# Interface changes in a minibinder designed against ATP synthase mitochondrial F1 complex assembly factor 1

Target sequence: MKAKLYHLLEHRASECRYFVIPLWRGSGYTTMFIQGLEDYKARGTQAAPYFTVSFYTEFAESKDLVLIRGDVVFTSKLTDSEAKWLLEAAQSFYLNDARYKLVERFNRQTHDFEFKDVLQVLDMPIL

Starting binder sequence: MEKLYKTYDTPPLKGVLPDPYLAGTVRTIVQADNEEELEIYEKELKKFSKAKPSNQLLINPLFFSKKR

Computed backbone of the complex, before any changes:
Amino acid sequence: MKAKLYHLLEHRASECRYFVIPLWRGSGYTTMFIQGLEDYKARGTQAAPYFTVSFYTEFAESKDLVLIRGDVVFTSKLTDSEAKWLLEAAQSFYLNDARYKLVERFNRQTHDFEFKDVLQVLDMPIL
Amino acid sequence: MEKLYKTYDTPPLKGVLPDPYLAGTVRTIVQADNEEELEIYEKELKKFSKAKPSNQLLINPLFFSKKR
């Protein structure tokens, strides 16, 4: 991704450390939780995460490029298509201004957050 | 513009996965805007197992409680 977009994502993810997105699976969805590695480690968890997204900034100044690597740990539980979608969705919620308002609400005004609003911005069925 | 995606089987990153998982491989997906960026990924992918990422996000399923 372009360095400017990464810096926006990094800033927003540091301000709003948690979010939830749907992963669509047939007739329904699994709610997926997004957090930073430091928050994950602070819980003392021994289990591996399902999907990780790693950012490398070594080319940010020289090439205006931040490298993005998504790792699927459990290939029996997450397909390449699902991993691609998670990567796109996570970026869109932190980079799209309208979608980021839902992220802010989740983190700053949690009592006013409704998951149906996430489904609506993704054009998903509200069950 | 649509982004380009490519997948690889790669060694896991140190400091991200618990030690019992470091002996296997992970399915890696990379995201690029063009073919030139994909070539950078192909050259740098072997270094990724040794390089510390600048930032990381984790995405896991939530466990649902039954309603009462």

The target was ATP synthase mitochondrial F1 complex assembly factor 1 from Pentapetalae, possibly a single domain of it. The 68-residue binder paired its third strand with target segments T31–Q35 and F51–F55, and its second with target G70–V72. Its helix lay across target Y56, F59 and L67, while its first strand and the following loop reached target K84, E88 and R69.

All structures and binding effects described here were computed, and none was measured. Each candidate was made from the best design then available, called the template, and its changes were kept only if predicted binding improved.

## The third strand and the helix

Modelling placed P11A+L58W below the template, the starting design, in affinity. Binder A11 lacked the backbone hydrogen bond that proline had made to target R69, and binder G15 lost its bond to target K41. W58 kept leucine's contacts with target L37, Y40 and P49 and added T52. Either a looser loop or a crowded indole could have been responsible.

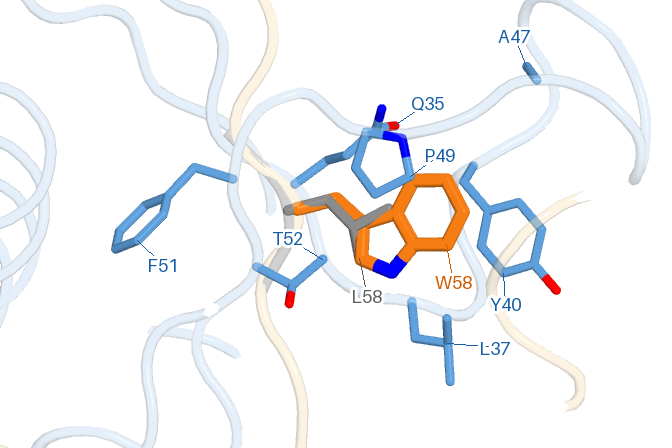
L58W beside target L37, Y40, P49 and T52, with the old side chain in gray, the new one in orange and target residues in blue. Each close-up shows one of several predicted models, with close polar atoms joined by dashes; the text goes by what most predictions agree on, which may be fewer bonds.

With F48Q, the binder was predicted to hold the target about as firmly. Glutamine gave up the ring's packing against target Y56, L67 and R69, while binder L45 came into contact with R69. The phenyl ring thus appeared dispensable, perhaps because its neighbour compensated.

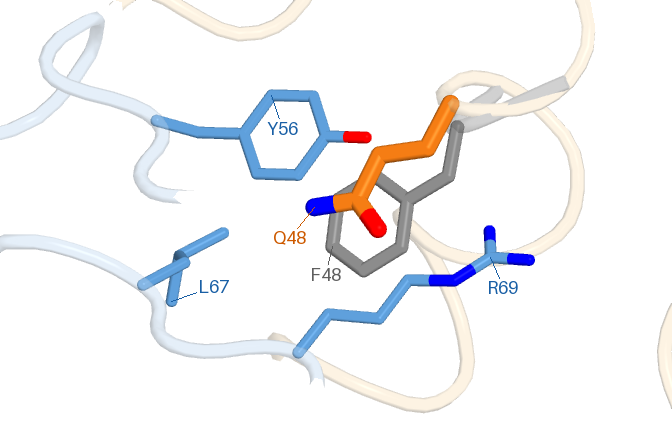
F48Q with target Y56, L67 and R69.

Candidate E44I+F64Y had a computed affinity similar to the template's. In the helix, isoleucine removed a negative charge near target E58 and exchanged contact with F59 for L67. Binder Y64 reached target Y50, where phenylalanine had lacked a stable partner. These plausible gains brought no net benefit.

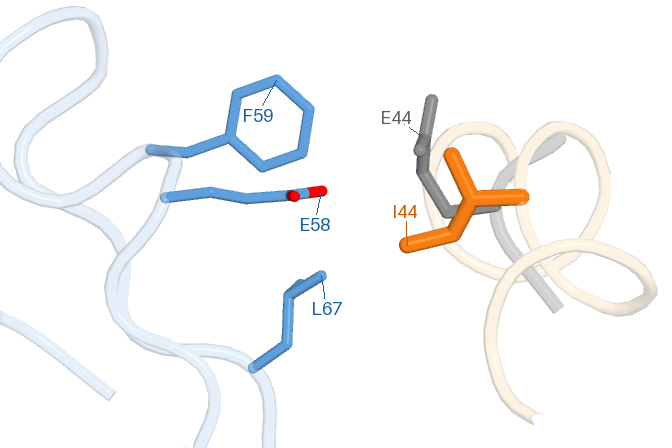
E44I with target E58, F59 and L67.

When I40V+L58M was tried, modelled binding held steady. The shorter V40 retained target F59 and L65 but no longer reached K63 or L67. M58 preserved leucine's contacts and added target T52, so a loss and a gain may have cancelled.

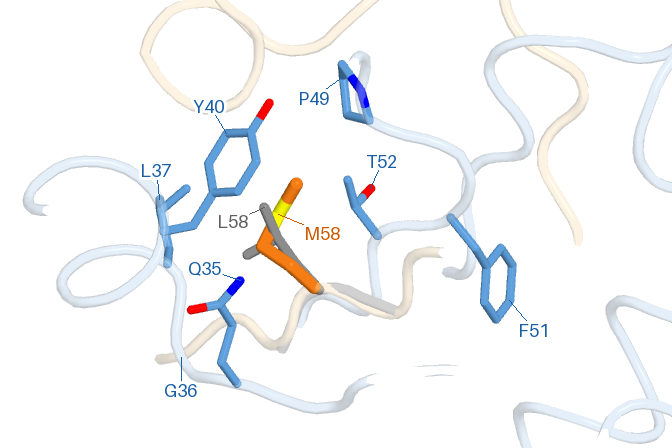
L58M among target L37, Y40, P49 and T52.

For Y41R, predicted affinity fell relative to the template. Arginine preserved tyrosine's packing on target L67 and I68 and its hydrogen bond to the I68 backbone. It also met target R69, and bringing two positive side chains together may have been the cost.

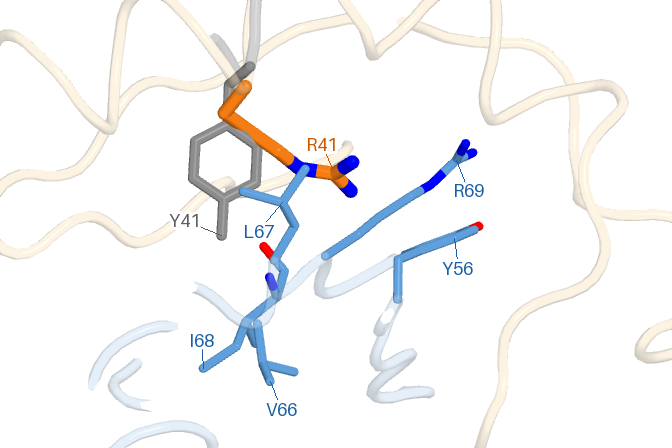
Y41R beside target L67, I68 and R69.

## The first two strands and the loops

For Y5M+P18W, binding was expected to weaken. M5 still lay against target K84 and E88 but lacked tyrosine's hydrogen bond to E88. In the loop, W18 kept target A48 and traded Q46 for V73, while binder L17 lost target P49 and binder Y21 lost target A48 and F74. The large indole may have displaced its neighbours.

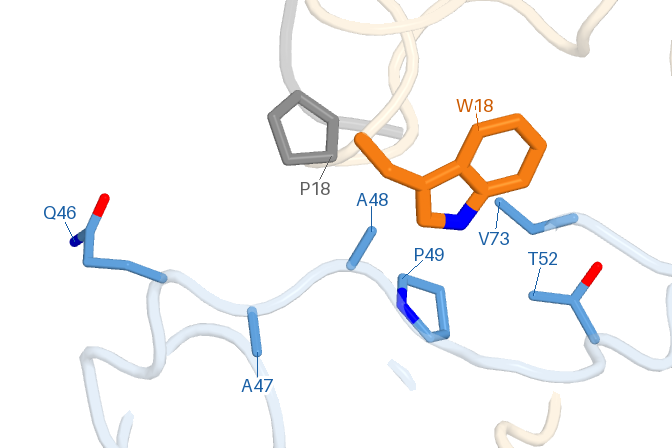
P18W with target Q46, A48, P49 and V73.

The calculations ranked Y21F+R27Y below the template. Y27 kept its strand pairing with target V72 but replaced arginine's salt bridge to D80 with hydrogen bonds to the backbone of L78 and T79. F21 shifted from target A48 and F74 to Y40, K41 and P49. Although new contacts formed nearby, binder T10, P11 and L13 all let go of target R69, suggesting a costly loop rearrangement.

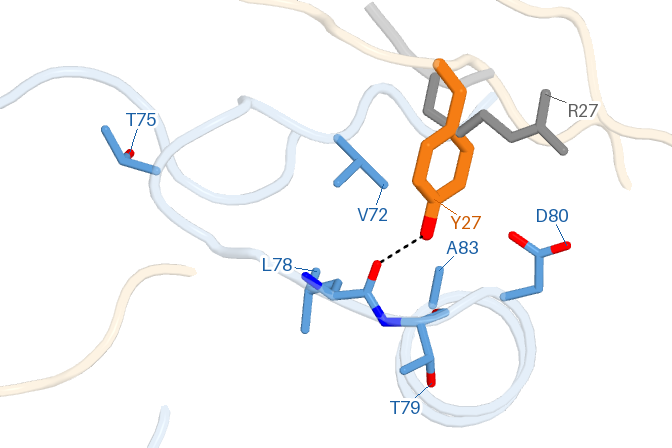
R27Y with target V72, L78, T79 and D80.

With D33F+F64Y, the modelled binder held the target less firmly. D33 had only grazed target K2, whereas F33 rested on target M1; Y64 gained target A47 and Y50. These added contacts did not explain the decline. F64Y had also appeared in a neutral pair, which cast suspicion on D33F without isolating it.

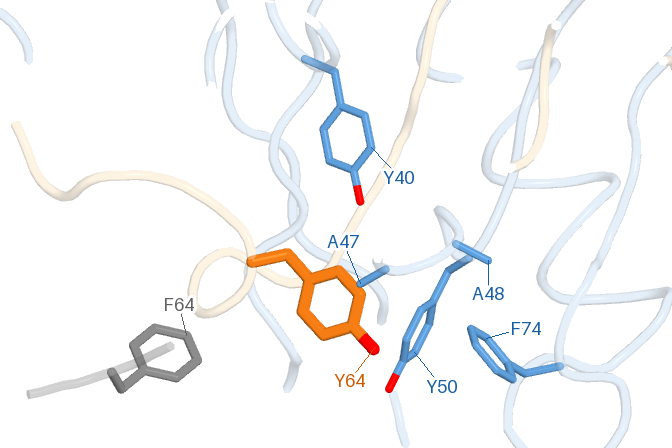
F64Y near target A47 and Y50, with the old binder superimposed on the new pose.

Candidate Y5D had lower predicted affinity than the template. Aspartate formed a salt bridge with target K84 but lost tyrosine's packing and hydrogen bond to E88, and placed a negative charge beside that glutamate. This mixed-charge patch of the target helix apparently suited a neutral, hydrogen-bonding ring better.

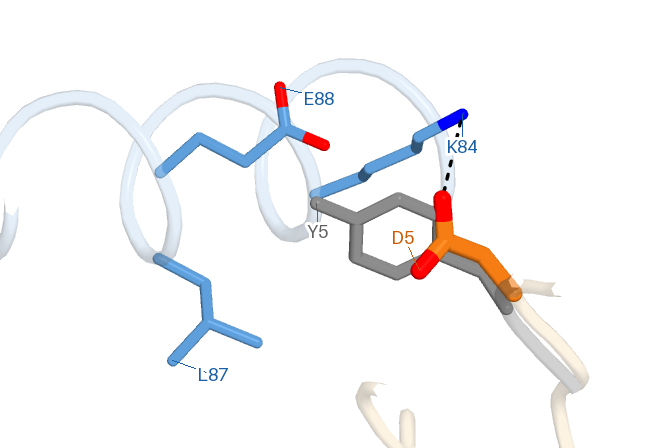
Y5D with target K84, L87 and E88.

## Packing along the helix, loop and third strand

On trying E37A+F48Y, computed binding stayed about the same. A37 touched target L65 as glutamate had, suggesting that this contact needed no carboxylate. Y48 remained against target Y56 and L67, hydrogen-bonded to E58, and made backbone hydrogen bonds with Y56 and R69, but no longer packed against R69. The starting design remained the template.

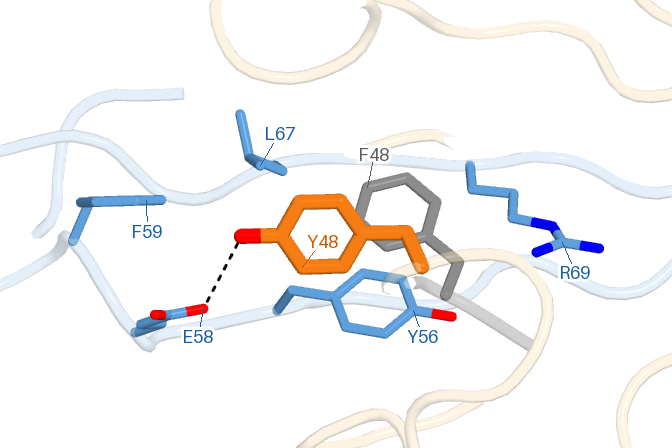
F48Y with target Y56, E58, L67 and R69.

For L13I+L58I, predicted affinity rose, and this candidate became the template. Binder I13 lay against target R69 as leucine had. I58 retained its backbone pairing with target Q35 and its packing on L37, Y40 and P49, and added T52. Tryptophan and methionine had also reached T52, so that contact alone was an unlikely explanation. Isoleucine's β-branching may have favored the strand, although neither change was tested alone.

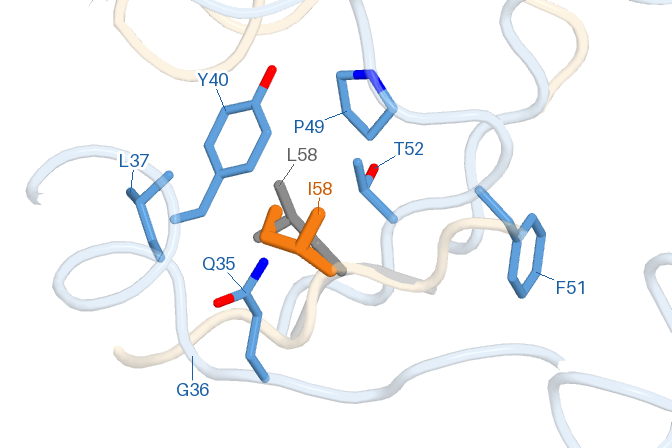
L58I among target Q35, L37, Y40, P49 and T52.

For N55F+P61F, the model expected stronger binding, and both changes were carried forward. Binder N55 had touched target Y6 and F55; phenylalanine kept these and extended to L9, E10 and A13, plausibly burying more of that target helix. Binder F61 kept target Y50 and exchanged M32 for T30. New backbone bonds joined binder I59 to target Y50 and binder F63 to target T31, consistent with more regular strand pairing once proline was removed. Either change could have supplied the gain.

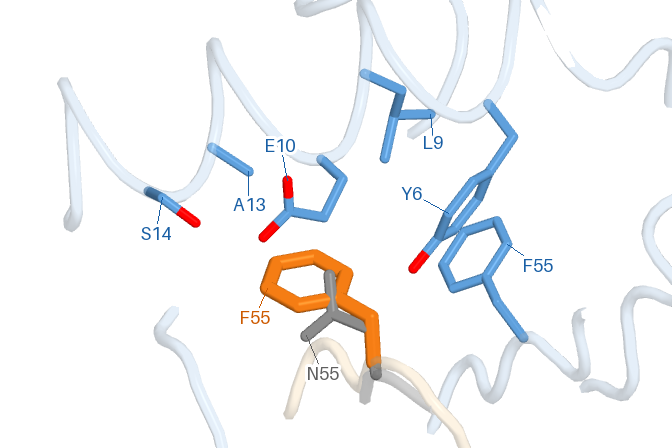
N55F against target Y6, L9, E10, A13 and F55.

Modelling put P12R+E44G below this new template. Binder P12 had only brushed target R69, and arginine found no lasting partner. G44 removed the charge near target E58 but also the packing on F59, while binder I40 lost target L67 and binder Y41 lost its hydrogen bond to target I68. Glycine may have destabilized the helix, though the loop change could also have contributed.

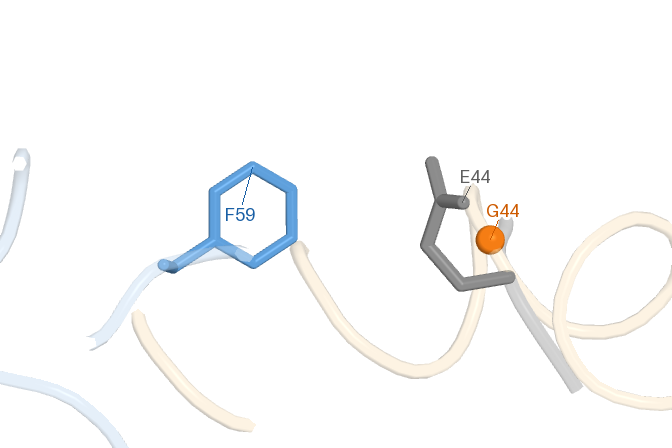
E44G beside target F59.

With L45F+F61Y, the binder was expected to hold the target just as firmly, and neither change was kept. Binder L45 had made marginal contact with target R69, and F45 had no consistent contact. Y61 covered target T30 and Y50 as phenylalanine had, its hydroxyl gaining no evident partner.

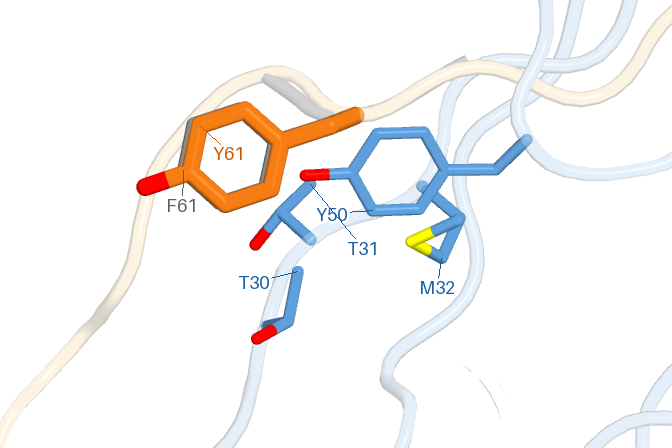
F61Y with target T30 and Y50.

Candidate F48Y, now made alone, resembled the template in computed affinity. Tyrosine preserved the contacts with target Y56 and L67 and again hydrogen-bonded to E58. That bond may only have repaid the cost of taking both polar groups from water.

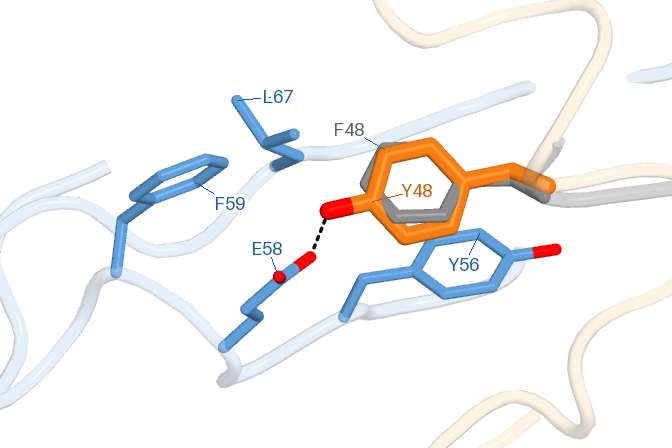
F48Y beside target Y56, E58 and L67.

When F48M was tried, modelled binding rose, and the change entered the template. Methionine kept the contacts with target Y56 and L67 and also packed against R69, which F48 had no longer done in the preceding template. Binder L45 gained a backbone hydrogen bond to target R69. Since glutamine and tyrosine had brought no gain, a side chain both flexible and nonpolar seemed to fit best.

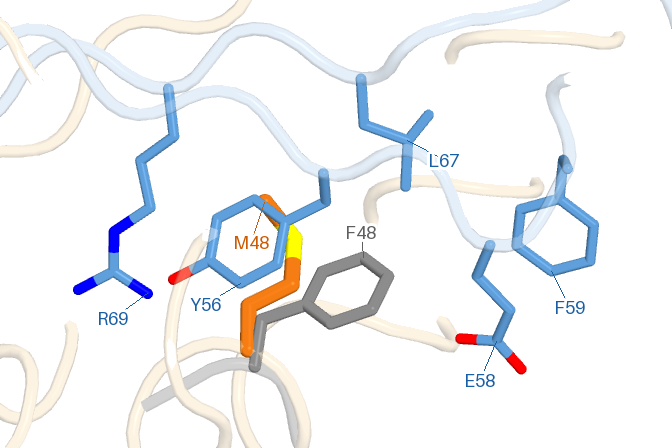
F48M with target Y56, L67 and R69.

## Around target R69 and along the third strand

For Y41W+I58Y, predicted affinity fell sharply. W41 spread over target Y56, L67, I68 and R69 but lost the hydrogen bond to the I68 backbone, and binder L45 and M48 lost their new contacts with target R69. Y58 touched the same target residues as isoleucine, while binder Q56 lost its hydrogen bond to target S54. Excess bulk at either position may have disturbed the neighbouring interactions.

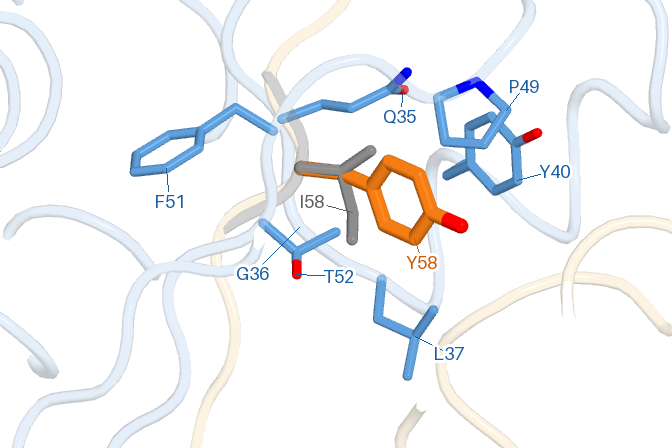
I58Y among target L37, Y40, P49 and T52.

For I13V, binding was expected to hold, and the template was retained. Valine still rested on target R69, suggesting that isoleucine's extra carbon contributed little.

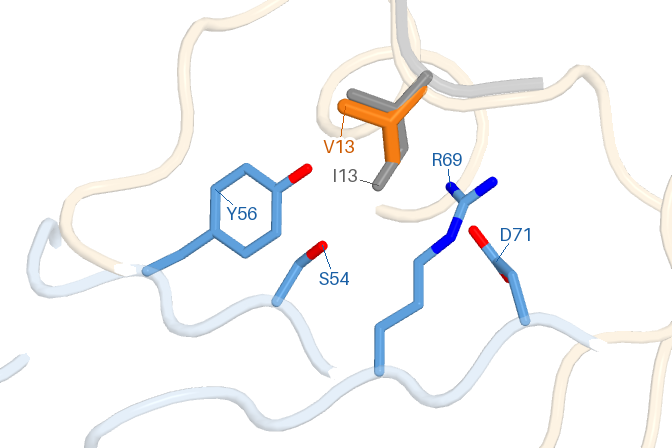
I13V with target S54, Y56, R69 and D71.

The calculations placed T10E+S65V level with the template, so it was not adopted. Binder E10 lost threonine's hydrogen bond to target R69 and scarcely reached it, despite their opposite charges. V65 kept serine's backbone pairing and packing with target Y29 and added L127, possibly offsetting that loss.

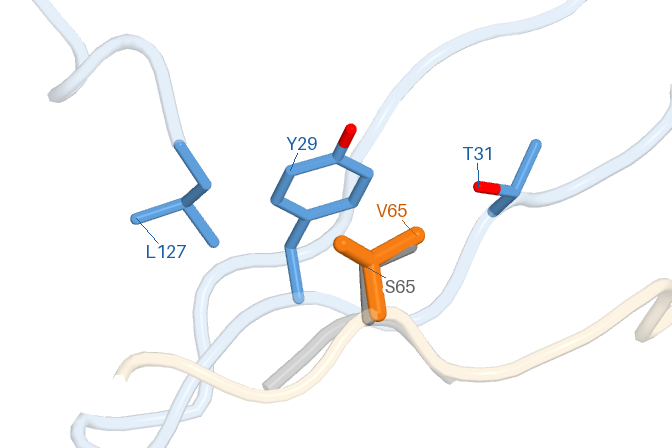
S65V with target Y29, T31 and L127.

## The whole interface

The best design was the F48M candidate, which carried L13I+N55F+L58I+P61F+F48M. Its predicted binding was far better than that of the starting design, and its interface was modelled with confidence.

Final binder sequence: MEKLYKTYDTPPIKGVLPDPYLAGTVRTIVQADNEEELEIYEKELKKMSKAKPSFQLIINFLFFSKKR

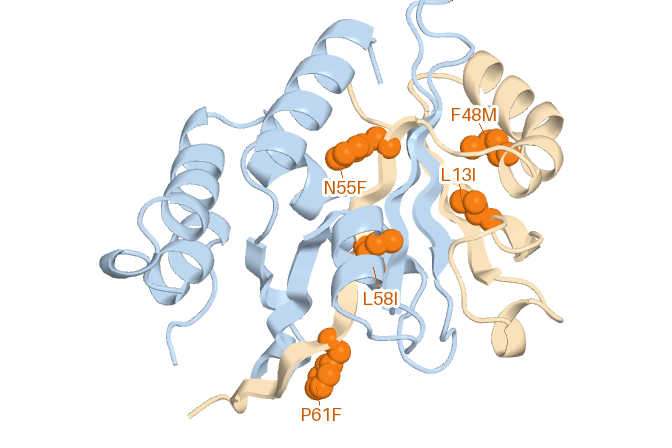
The final complex, with the target in pale blue, the binder in pale orange and side chains that differ from the start as orange spheres.

The predictions favored a binder whose third strand paired extensively with the target backbone and carried hydrophobic side chains: phenylalanine at 55 against target Y6, L9 and A13, isoleucine at 58 against L37, Y40 and P49, and phenylalanine or tyrosine at 61 against T30 and Y50. These preferences came from paired changes. In the binder helix, they favored flexible, nonpolar methionine at 48 and a tyrosine at 41 that hydrogen-bonded to the target I68 backbone. Elsewhere they favored keeping binder Y5 against target K84 and E88, and a branched aliphatic residue at binder position 13 against target R69.

The clearest things to avoid were arginine at binder position 41 and aspartate at 5, each near a like charge on the target. Less certainly, the predictions argued against large aromatics at binder positions 18, 33 and 58, tryptophan at 41, glycine in the helix, and replacing the loop prolines or the salt-bridging R27. Added contacts alone often left predicted binding unchanged or weaker.